# Designing a nanobody against a plant argininosuccinate lyase C-terminal domain-containing protein

The target is an argininosuccinate lyase C-terminal domain-containing protein from Pentapetalae, and the sequence used here may be just one domain of it.

Target sequence: MGDHNSSQASYIHLVHHLIEECIVLNMGKEECMDALFKHANIKPIITSTVWKELEKENKEFFEAYERRREEIATEKETARIIQDLLSRTTI

Starting nanobody: QVQLVESGGGLVQAGGSLRLSCAASGYTFSIVYMGWYRQAPGKERELVAGIITRDDATYYADSVKGRFTISRDNAKNTVYLQMNSLKPEDTAVYYCAAITRRPGLYSYWGQGTQVTVSS

A model of the two together, with the target as the first chain:
Amino acid sequence: MGDHNSSQASYIHLVHHLIEECIVLNMGKEECMDALFKHANIKPIITSTVWKELEKENKEFFEAYERRREEIATEKETARIIQDLLSRTTI
Amino acid sequence: QVQLVESGGGLVQAGGSLRLSCAASGYTFSIVYMGWYRQAPGKERELVAGIITRDDATYYADSVKGRFTISRDNAKNTVYLQMNSLKPEDTAVYYCAAITRRPGLYSYWGQGTQVTVSS
Repeated sequence: MGDHNSSQASYIHLVHHLIEECIVLNMGKEECMDALFKHANIKPIITSTVWKELEKENKEFFEAYERRREEIATEKETARIIQDLLSRTTI
Repeated sequence: QVQLVESGGGLVQAGGSLRLSCAASGYTFSIVYMGWYRQAPGKERELVAGIITRDDATYYADSVKGRFTISRDNAKNTVYLQMNSLKPEDTAVYYCAAITRRPGLYSYWGQGTQVTVSS
């Protein structure tokens, strides 16, 4: 019934690998959809579908991943504010 | 920062074979994916075959499966596309692409090489 060696199965596998590379770069789902479309000509709906399946299979990982991304974004904003303050002259 | 040099295109009769090469140079250790794409006049560019550098997992479009083979030489960061049983509908400009992970996700494209298959 299912053909494990079908072009659809191998395409999903390729997309899965590329999503893993995006995750290493701390990218969210929408960033990943945009990047894989731009860089590999992968339709965003395909990336979104594979991403959702990964979330279902790895709920704890993706919950922690999104929390970490939120923490990093907050840290970057705080650092930017501090850098702006430090660059000002009080004279 | 990555340069791709393609070779091997040309004119061939239907049923014939060609081998395309794409040599990557420069900052190549961060390449995570290489692929062959093609674009015929008036058509959208399409992915023909791709390879993931981590485990050499491959993908082929249905139109070329069983006829084309993508392979990679790890030592030289070179990707090949062996094209057998060529058909007139394979006529297109073929592009090599690479995706790097460092310093961020970037793509690099070759200049394209013309493949023309005559009846």

Residues are numbered sequentially along each chain, without an antibody numbering scheme. The target's site is mostly helical. One stretch offers hydrophobic side chains (Y11, L14, L18, V24, L25) among polar ones (S7, S10, H13, H17) and the acidic pair E20 and E21. A second contributes A35, H39 and A40, followed by N41 in a loop.

The starting nanobody meets the first stretch with CDR1 and CDR2, spans both with CDR3, and adds framework contacts at target S7, A40 and N41, among others. All structures and outcomes below are computational predictions, and none has been tested experimentally.

## 1. R54Y

The first mutant, R54Y in CDR2, underperforms the starting design in silico and is dropped. Binder R54 hydrogen-bonds to target H17 and forms a salt bridge with target E20. The tyrosine version has no reliable predicted pose, so its contacts are unknown, but the lost positive charge is a plausible cause.

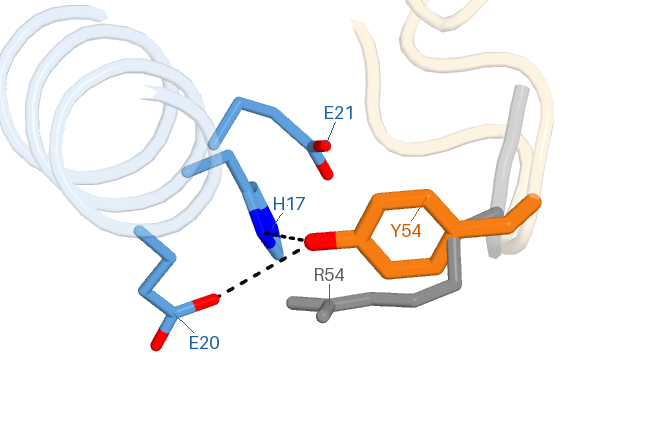
The R54Y swap beside target H17, E20 and E21, with the old side chain in gray, the new one in orange and target residues in blue. Throughout, dashed lines are the polar contacts of just the one model drawn; the text counts only contacts that most of the models share.

## 2. I99K and R101F

With I99K and R101F together in CDR3, the modelled interaction gets much weaker, and neither is kept. Binder I99 rests against target H39 and A40, while binder R101 lies along target E21, V24 and L25 and pairs with the charge of E21. The mutant cannot be placed with confidence. One swap puts a charge at a packing position and the other removes a salt bridge, so either or both could be responsible.

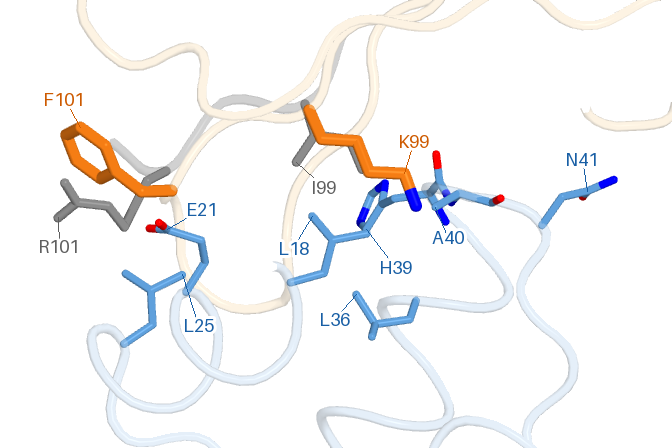
I99K and R101F, overlaid on the earlier design's pose, with target L18, E21, L25, L36, H39, A40 and N41.

## 3. Y33R

Y33R, in CDR1, is predicted to be severely damaging and is discarded. The binder's tyrosine covers target L14 and L18, and no dependable arrangement emerges with arginine. A charged, flexible side chain is probably a poor partner for these leucines.

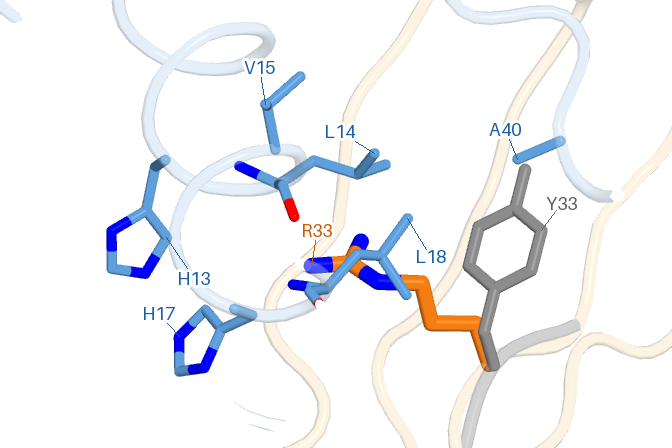
Y33R, superimposed on the earlier design's pose, with target H13, L14, V15, H17, L18 and A40.

## 4. S107Y

The CDR3 swap S107Y is expected to hurt badly, so serine stays. Binder S107 sits against target H39 and hydrogen-bonds to it through both backbone and side chain. The mutant's placement is uncertain. A likely explanation is that tyrosine is too bulky for so close an approach and holds its hydroxyl too far out.

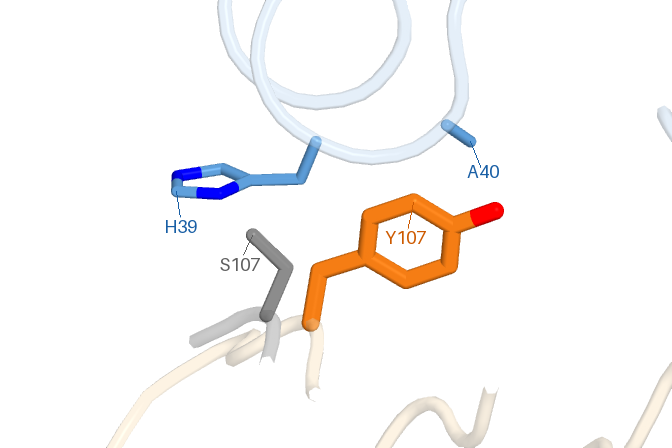
S107Y next to target H39 and A40.

## 5. R54T

R54T weakens the modelled interaction, leaving the starting nanobody as the best design so far. Threonine can form hydrogen bonds, but it lacks the reach and charge that arginine brings to target H17 and E20. Again there is no trustworthy pose. Setbacks with both a large and a small neutral residue suggest that the charge matters.

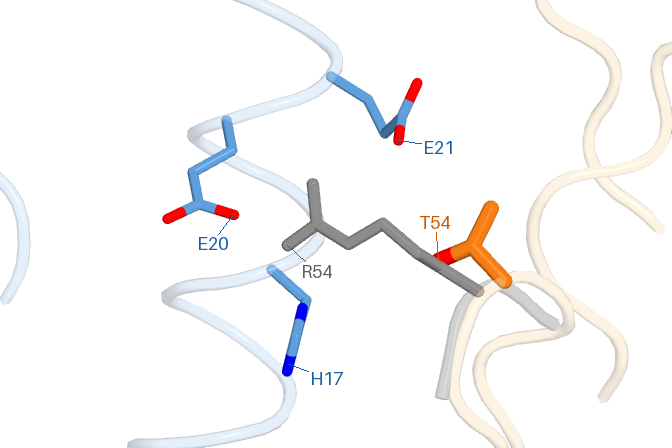
R54T with target H17, E20 and E21.

## 6. I52L

The CDR2 mutant I52L outperforms the starting design in silico and becomes the best design so far. Isoleucine contacts target H17 and L18, whereas leucine contacts L14 and H17. Nearby, binder R54 gains packing against target H17, and binder D55 gains a hydrogen bond to target H13. The two side chains are equal in size, so moving the branch point away from the backbone may be what lets the loop settle against the helix.

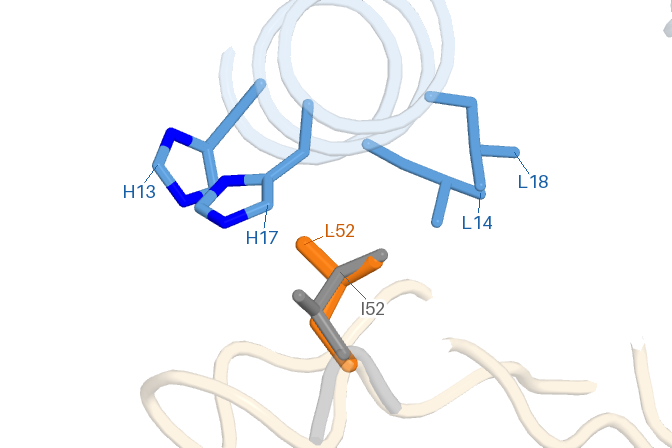
I52L among target H13, L14, H17 and L18.

## 7. Y59T

Adding Y59T to CDR2 is expected to hurt, and the swap is left behind. In the best design so far, binder Y59 leans on target Y11. Threonine touches target S10, Y11 and L14 and hydrogen-bonds to S10 and the Y11 backbone. Binder L47 also picks up target Y11, and binder K65 bonds to target S7. These gains do not explain the decline, though the aromatic ring may be worth more than what replaces it.

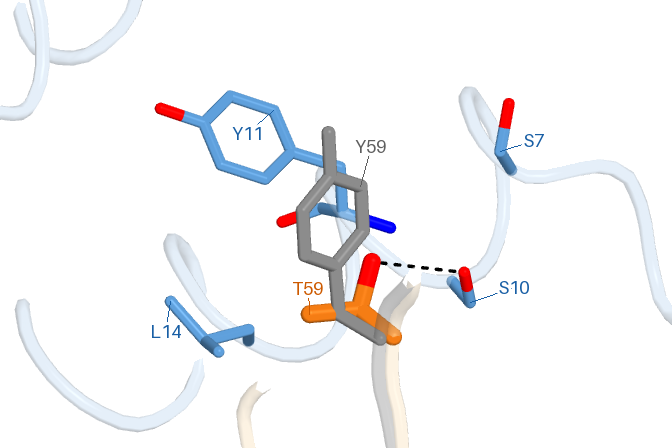
Y59T facing target S7, S10, Y11 and L14.

## 8. A57T

A57T, also in CDR2, makes the modelled interaction far weaker and is rejected. Binder A57 only grazes target H13, and the threonine mutant has no convincing pose to inspect. There may be too little room for a branched side chain, or the branch may disturb the shape of the loop.

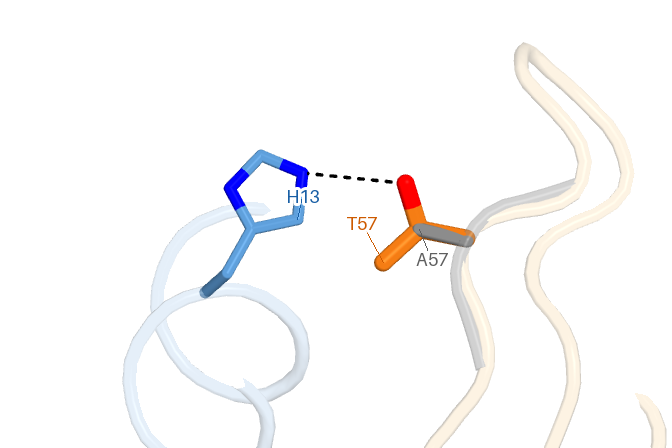
A57T beside target H13.

## 9. A57S

A57S is predicted to be tolerated, with no clear gain, so alanine remains. Serine turns the glancing contact with target H13 into a hydrogen bond, whose value may be offset by bonds to water that are given up. Since a hydroxyl fits here, threonine's extra methyl group looks like the source of its trouble.

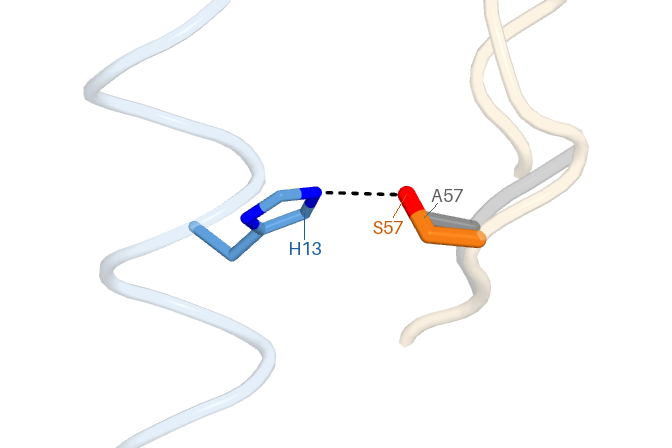
A57S beside target H13.

## 10. Y59M

Y59M underperforms by a wide margin in silico and is set aside. It removes the binder ring that meets target Y11, and the resulting complex is too uncertain to interpret. Hydrophobicity alone appears insufficient, perhaps because flexible methionine cannot supply a flat, rigid surface.

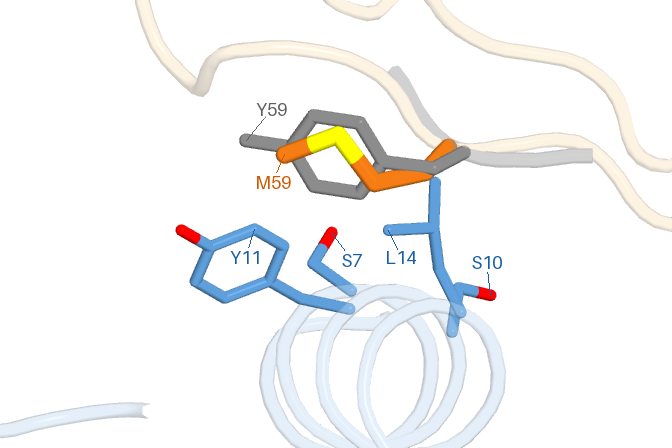
Y59M with target S7, S10, Y11 and L14.

## 11. Y106S

The modelled interaction is essentially unchanged by Y106S in CDR3, and the swap is not carried forward. Both side chains merely brush target H39, while elsewhere binder K65 gains a hydrogen bond to target S7. This ring seems to contribute little to the interface, despite lying next to the binder's closely engaged S107.

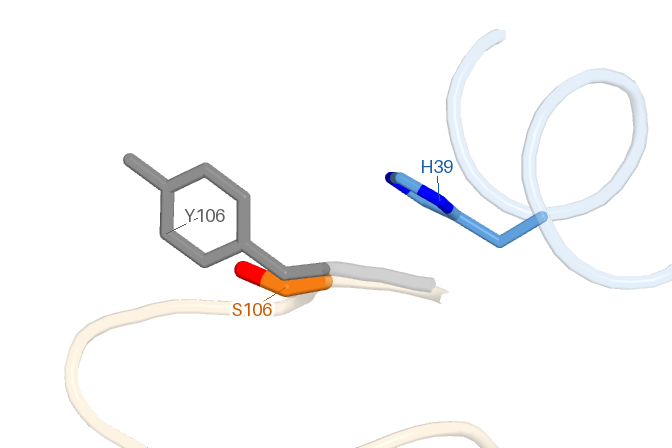
Y106S near target H39.

## 12. Y59V

Y59V is predicted to be damaging, so tyrosine stays. Valine extends the contact from target Y11 to S10 and L14 as well, and binder L47 gains packing against target Y11. As with the similarly shaped threonine, touching more of the helix apparently fails to compensate for the ring.

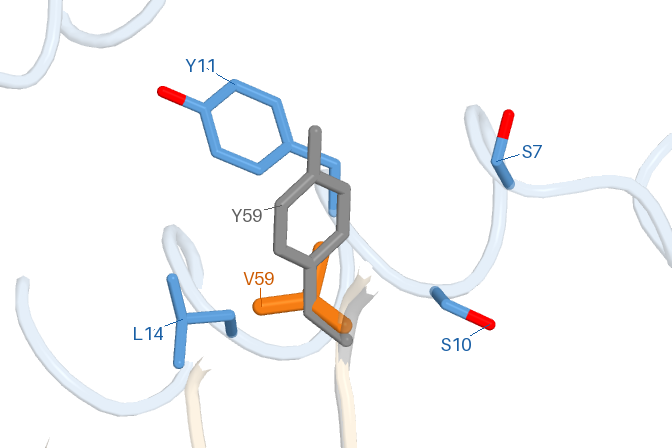
Y59V alongside target S7, S10, Y11 and L14.

## 13. Y59S

With Y59S the modelled interaction gets weaker, and the mutant is dropped. Serine still touches target Y11 but offers much less surface than tyrosine. Threonine, methionine, valine and serine all fall short, which points to a preference for an aromatic side chain, although none of them separates the role of tyrosine's ring from that of its hydroxyl.

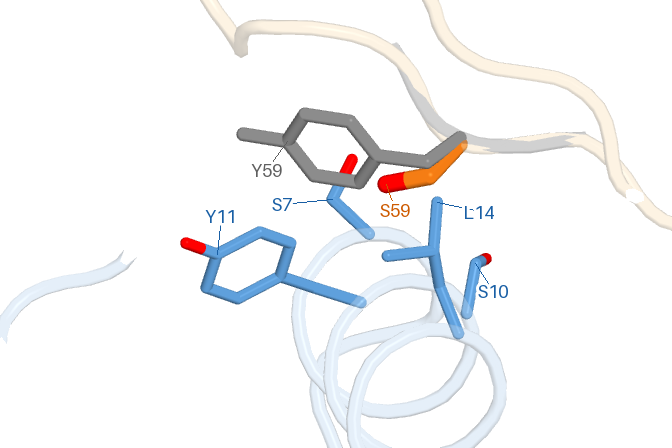
Y59S opposite target S7, S10, Y11 and L14.

## 14. L105Y

The CDR3 mutant L105Y underperforms in silico and is not kept. Binder L105 lies against target L25 and H39, with a hydrogen bond from its backbone to H39. Tyrosine retains all of this, reaches target E21, C22, A35 and L36, and bonds to the backbone of target L18. Binder K65 also gains a bond to target S7. The contacts alone do not account for the result, but crowding or burial of the hydroxyl might.

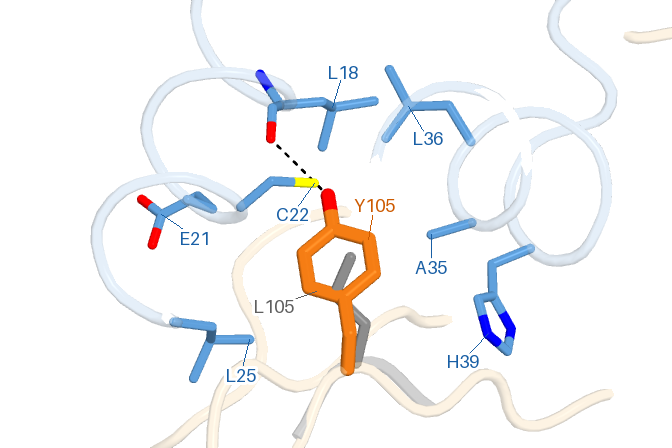
L105Y amid target L18, E21, C22, L25, A35, L36 and H39.

## 15. R54Y with L52 present

R54Y, now made in the design carrying L52, is again expected to hurt, and arginine is retained. This time the contacts can be read: tyrosine still rests against target H17, but the hydrogen bond to H17 and the salt bridge to target E20 are gone. That supports the inference that arginine's polar, charged tip is what makes it useful.

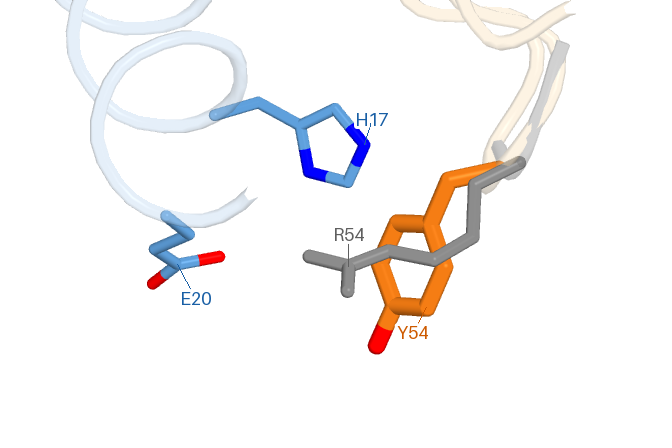
R54Y with target H17 and E20.

## 16. L52A

Trimming the CDR2 leucine with L52A weakens the modelled interaction, so leucine stays. Alanine keeps the contact with target H17 but no longer reaches target L14. Both isoleucine and alanine miss L14 and both trail leucine, suggesting that this hydrophobic contact is part of leucine's advantage.

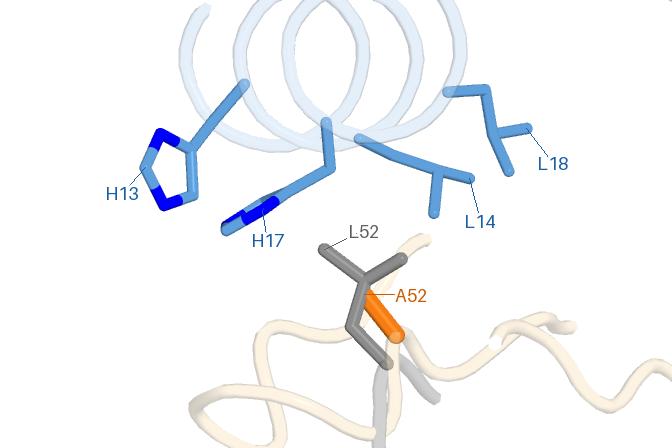
L52A near target H13, L14, H17 and L18.

## 17. I99V

I99V, in CDR3, is predicted to be advantageous and joins I52L in the best design so far. Isoleucine touches target H39 and A40, while valine keeps only H39, and binder L105 gains contact with target A35. Removing one carbon while staying hydrophobic may allow the rest of CDR3 to seat more comfortably.

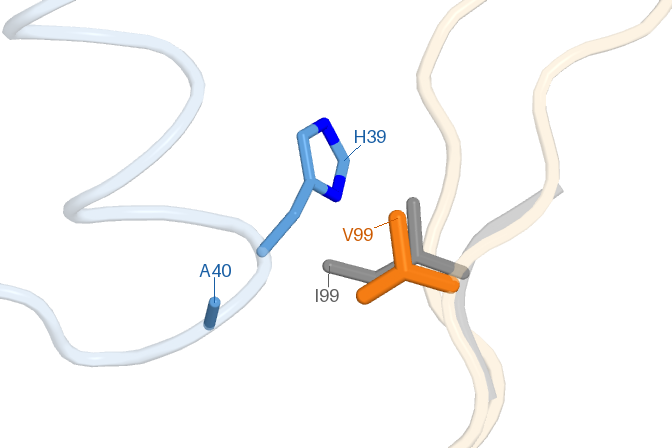
I99V beside target H39 and A40.

## 18. Y33F

The modelled interaction gets stronger with Y33F in CDR1, and the swap is carried forward. Either ring lies against target L14, and binder V99 loses its contact with target H39, so the contacts offer no direct explanation. Shedding the hydroxyl plausibly suits this leucine-rich surface, a reading consistent with arginine's poor showing at the same position.

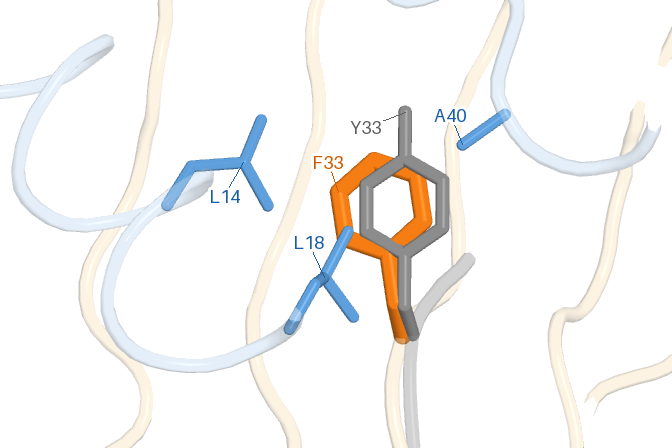
Y33F with target L14, L18 and A40.

## 19. M34V and P103D

Together, M34V in CDR1 and P103D in CDR3 are expected to help, and both are kept. Binder position 34 has no consistent target contact before or after. Binder P103 has none either, and the aspartate only skims target L25. The gains appear in neighbouring residues, as binder R101 picks up packing against target V24 and binder L105 against target H39. An indirect adjustment of CDR3 is plausible, but neither swap can be credited on its own.

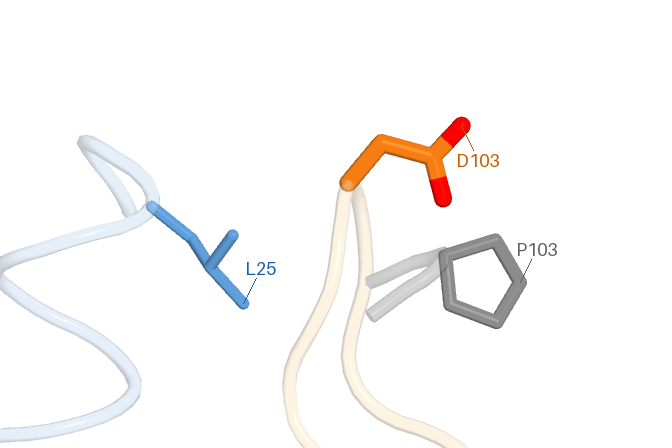
P103D near target L25.

## The resulting design

The best design overall carries Y33F, M34V, I52L, I99V and P103D, and it far outperforms the starting nanobody in silico. Its interface is predicted with confidence, though whether it really binds is unknown.

Final nanobody: QVQLVESGGGLVQAGGSLRLSCAASGYTFSIVFVGWYRQAPGKERELVAGILTRDDATYYADSVKGRFTISRDNAKNTVYLQMNSLKPEDTAVYYCAAVTRRDGLYSYWGQGTQVTVSS

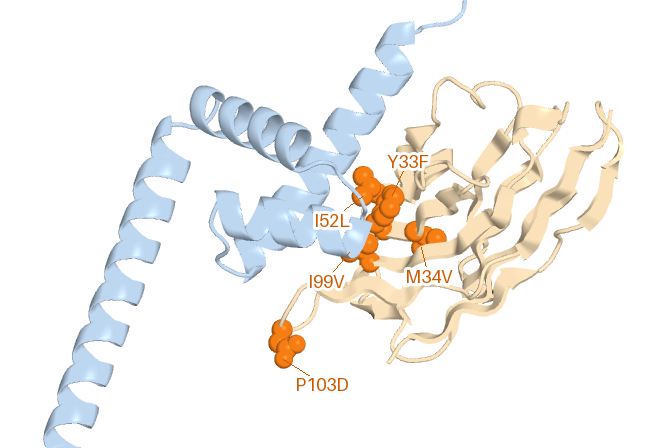
The whole final complex, with the target in pale blue, the binder in pale orange and the side chains that differ from the start as orange spheres.

## What this target wants from a binder

The predictions favor well-fitted hydrophobic side chains around target L14, namely phenylalanine at binder position 33 and leucine at 52. Beside them, tyrosine is the preferred residue at binder 59, against target S10 and Y11. The acidic part of the helix is met by two binder arginines, R54 at target E20 and R101 at target E21. The case for R54 is firmer, since R101 is never changed alone.

Around target H39, the favored binder residues are compact: serine at 107 for close hydrogen bonds, leucine at 105 to span target L25, A35 and H39, and valine at 99. Binder V34 and D103 are favored as a pair. The modelled interface also includes binder V32 against target E21, and hydrogen bonds from binder D55 to target H13, Y37 to target A40, R45 to target N41, and Y60 and D62 to target S7, although no swap tests these.

The predictions argue against arginine at binder 33, neutral replacements at 54, threonine at 57, loss of the ring at 59, tyrosine at 105 or 107, and the combination of K99 with F101. Extra contacts alone are a poor guide on this surface, where the predictions mostly favor small refinements of hydrophobic shape that leave the salt bridges intact.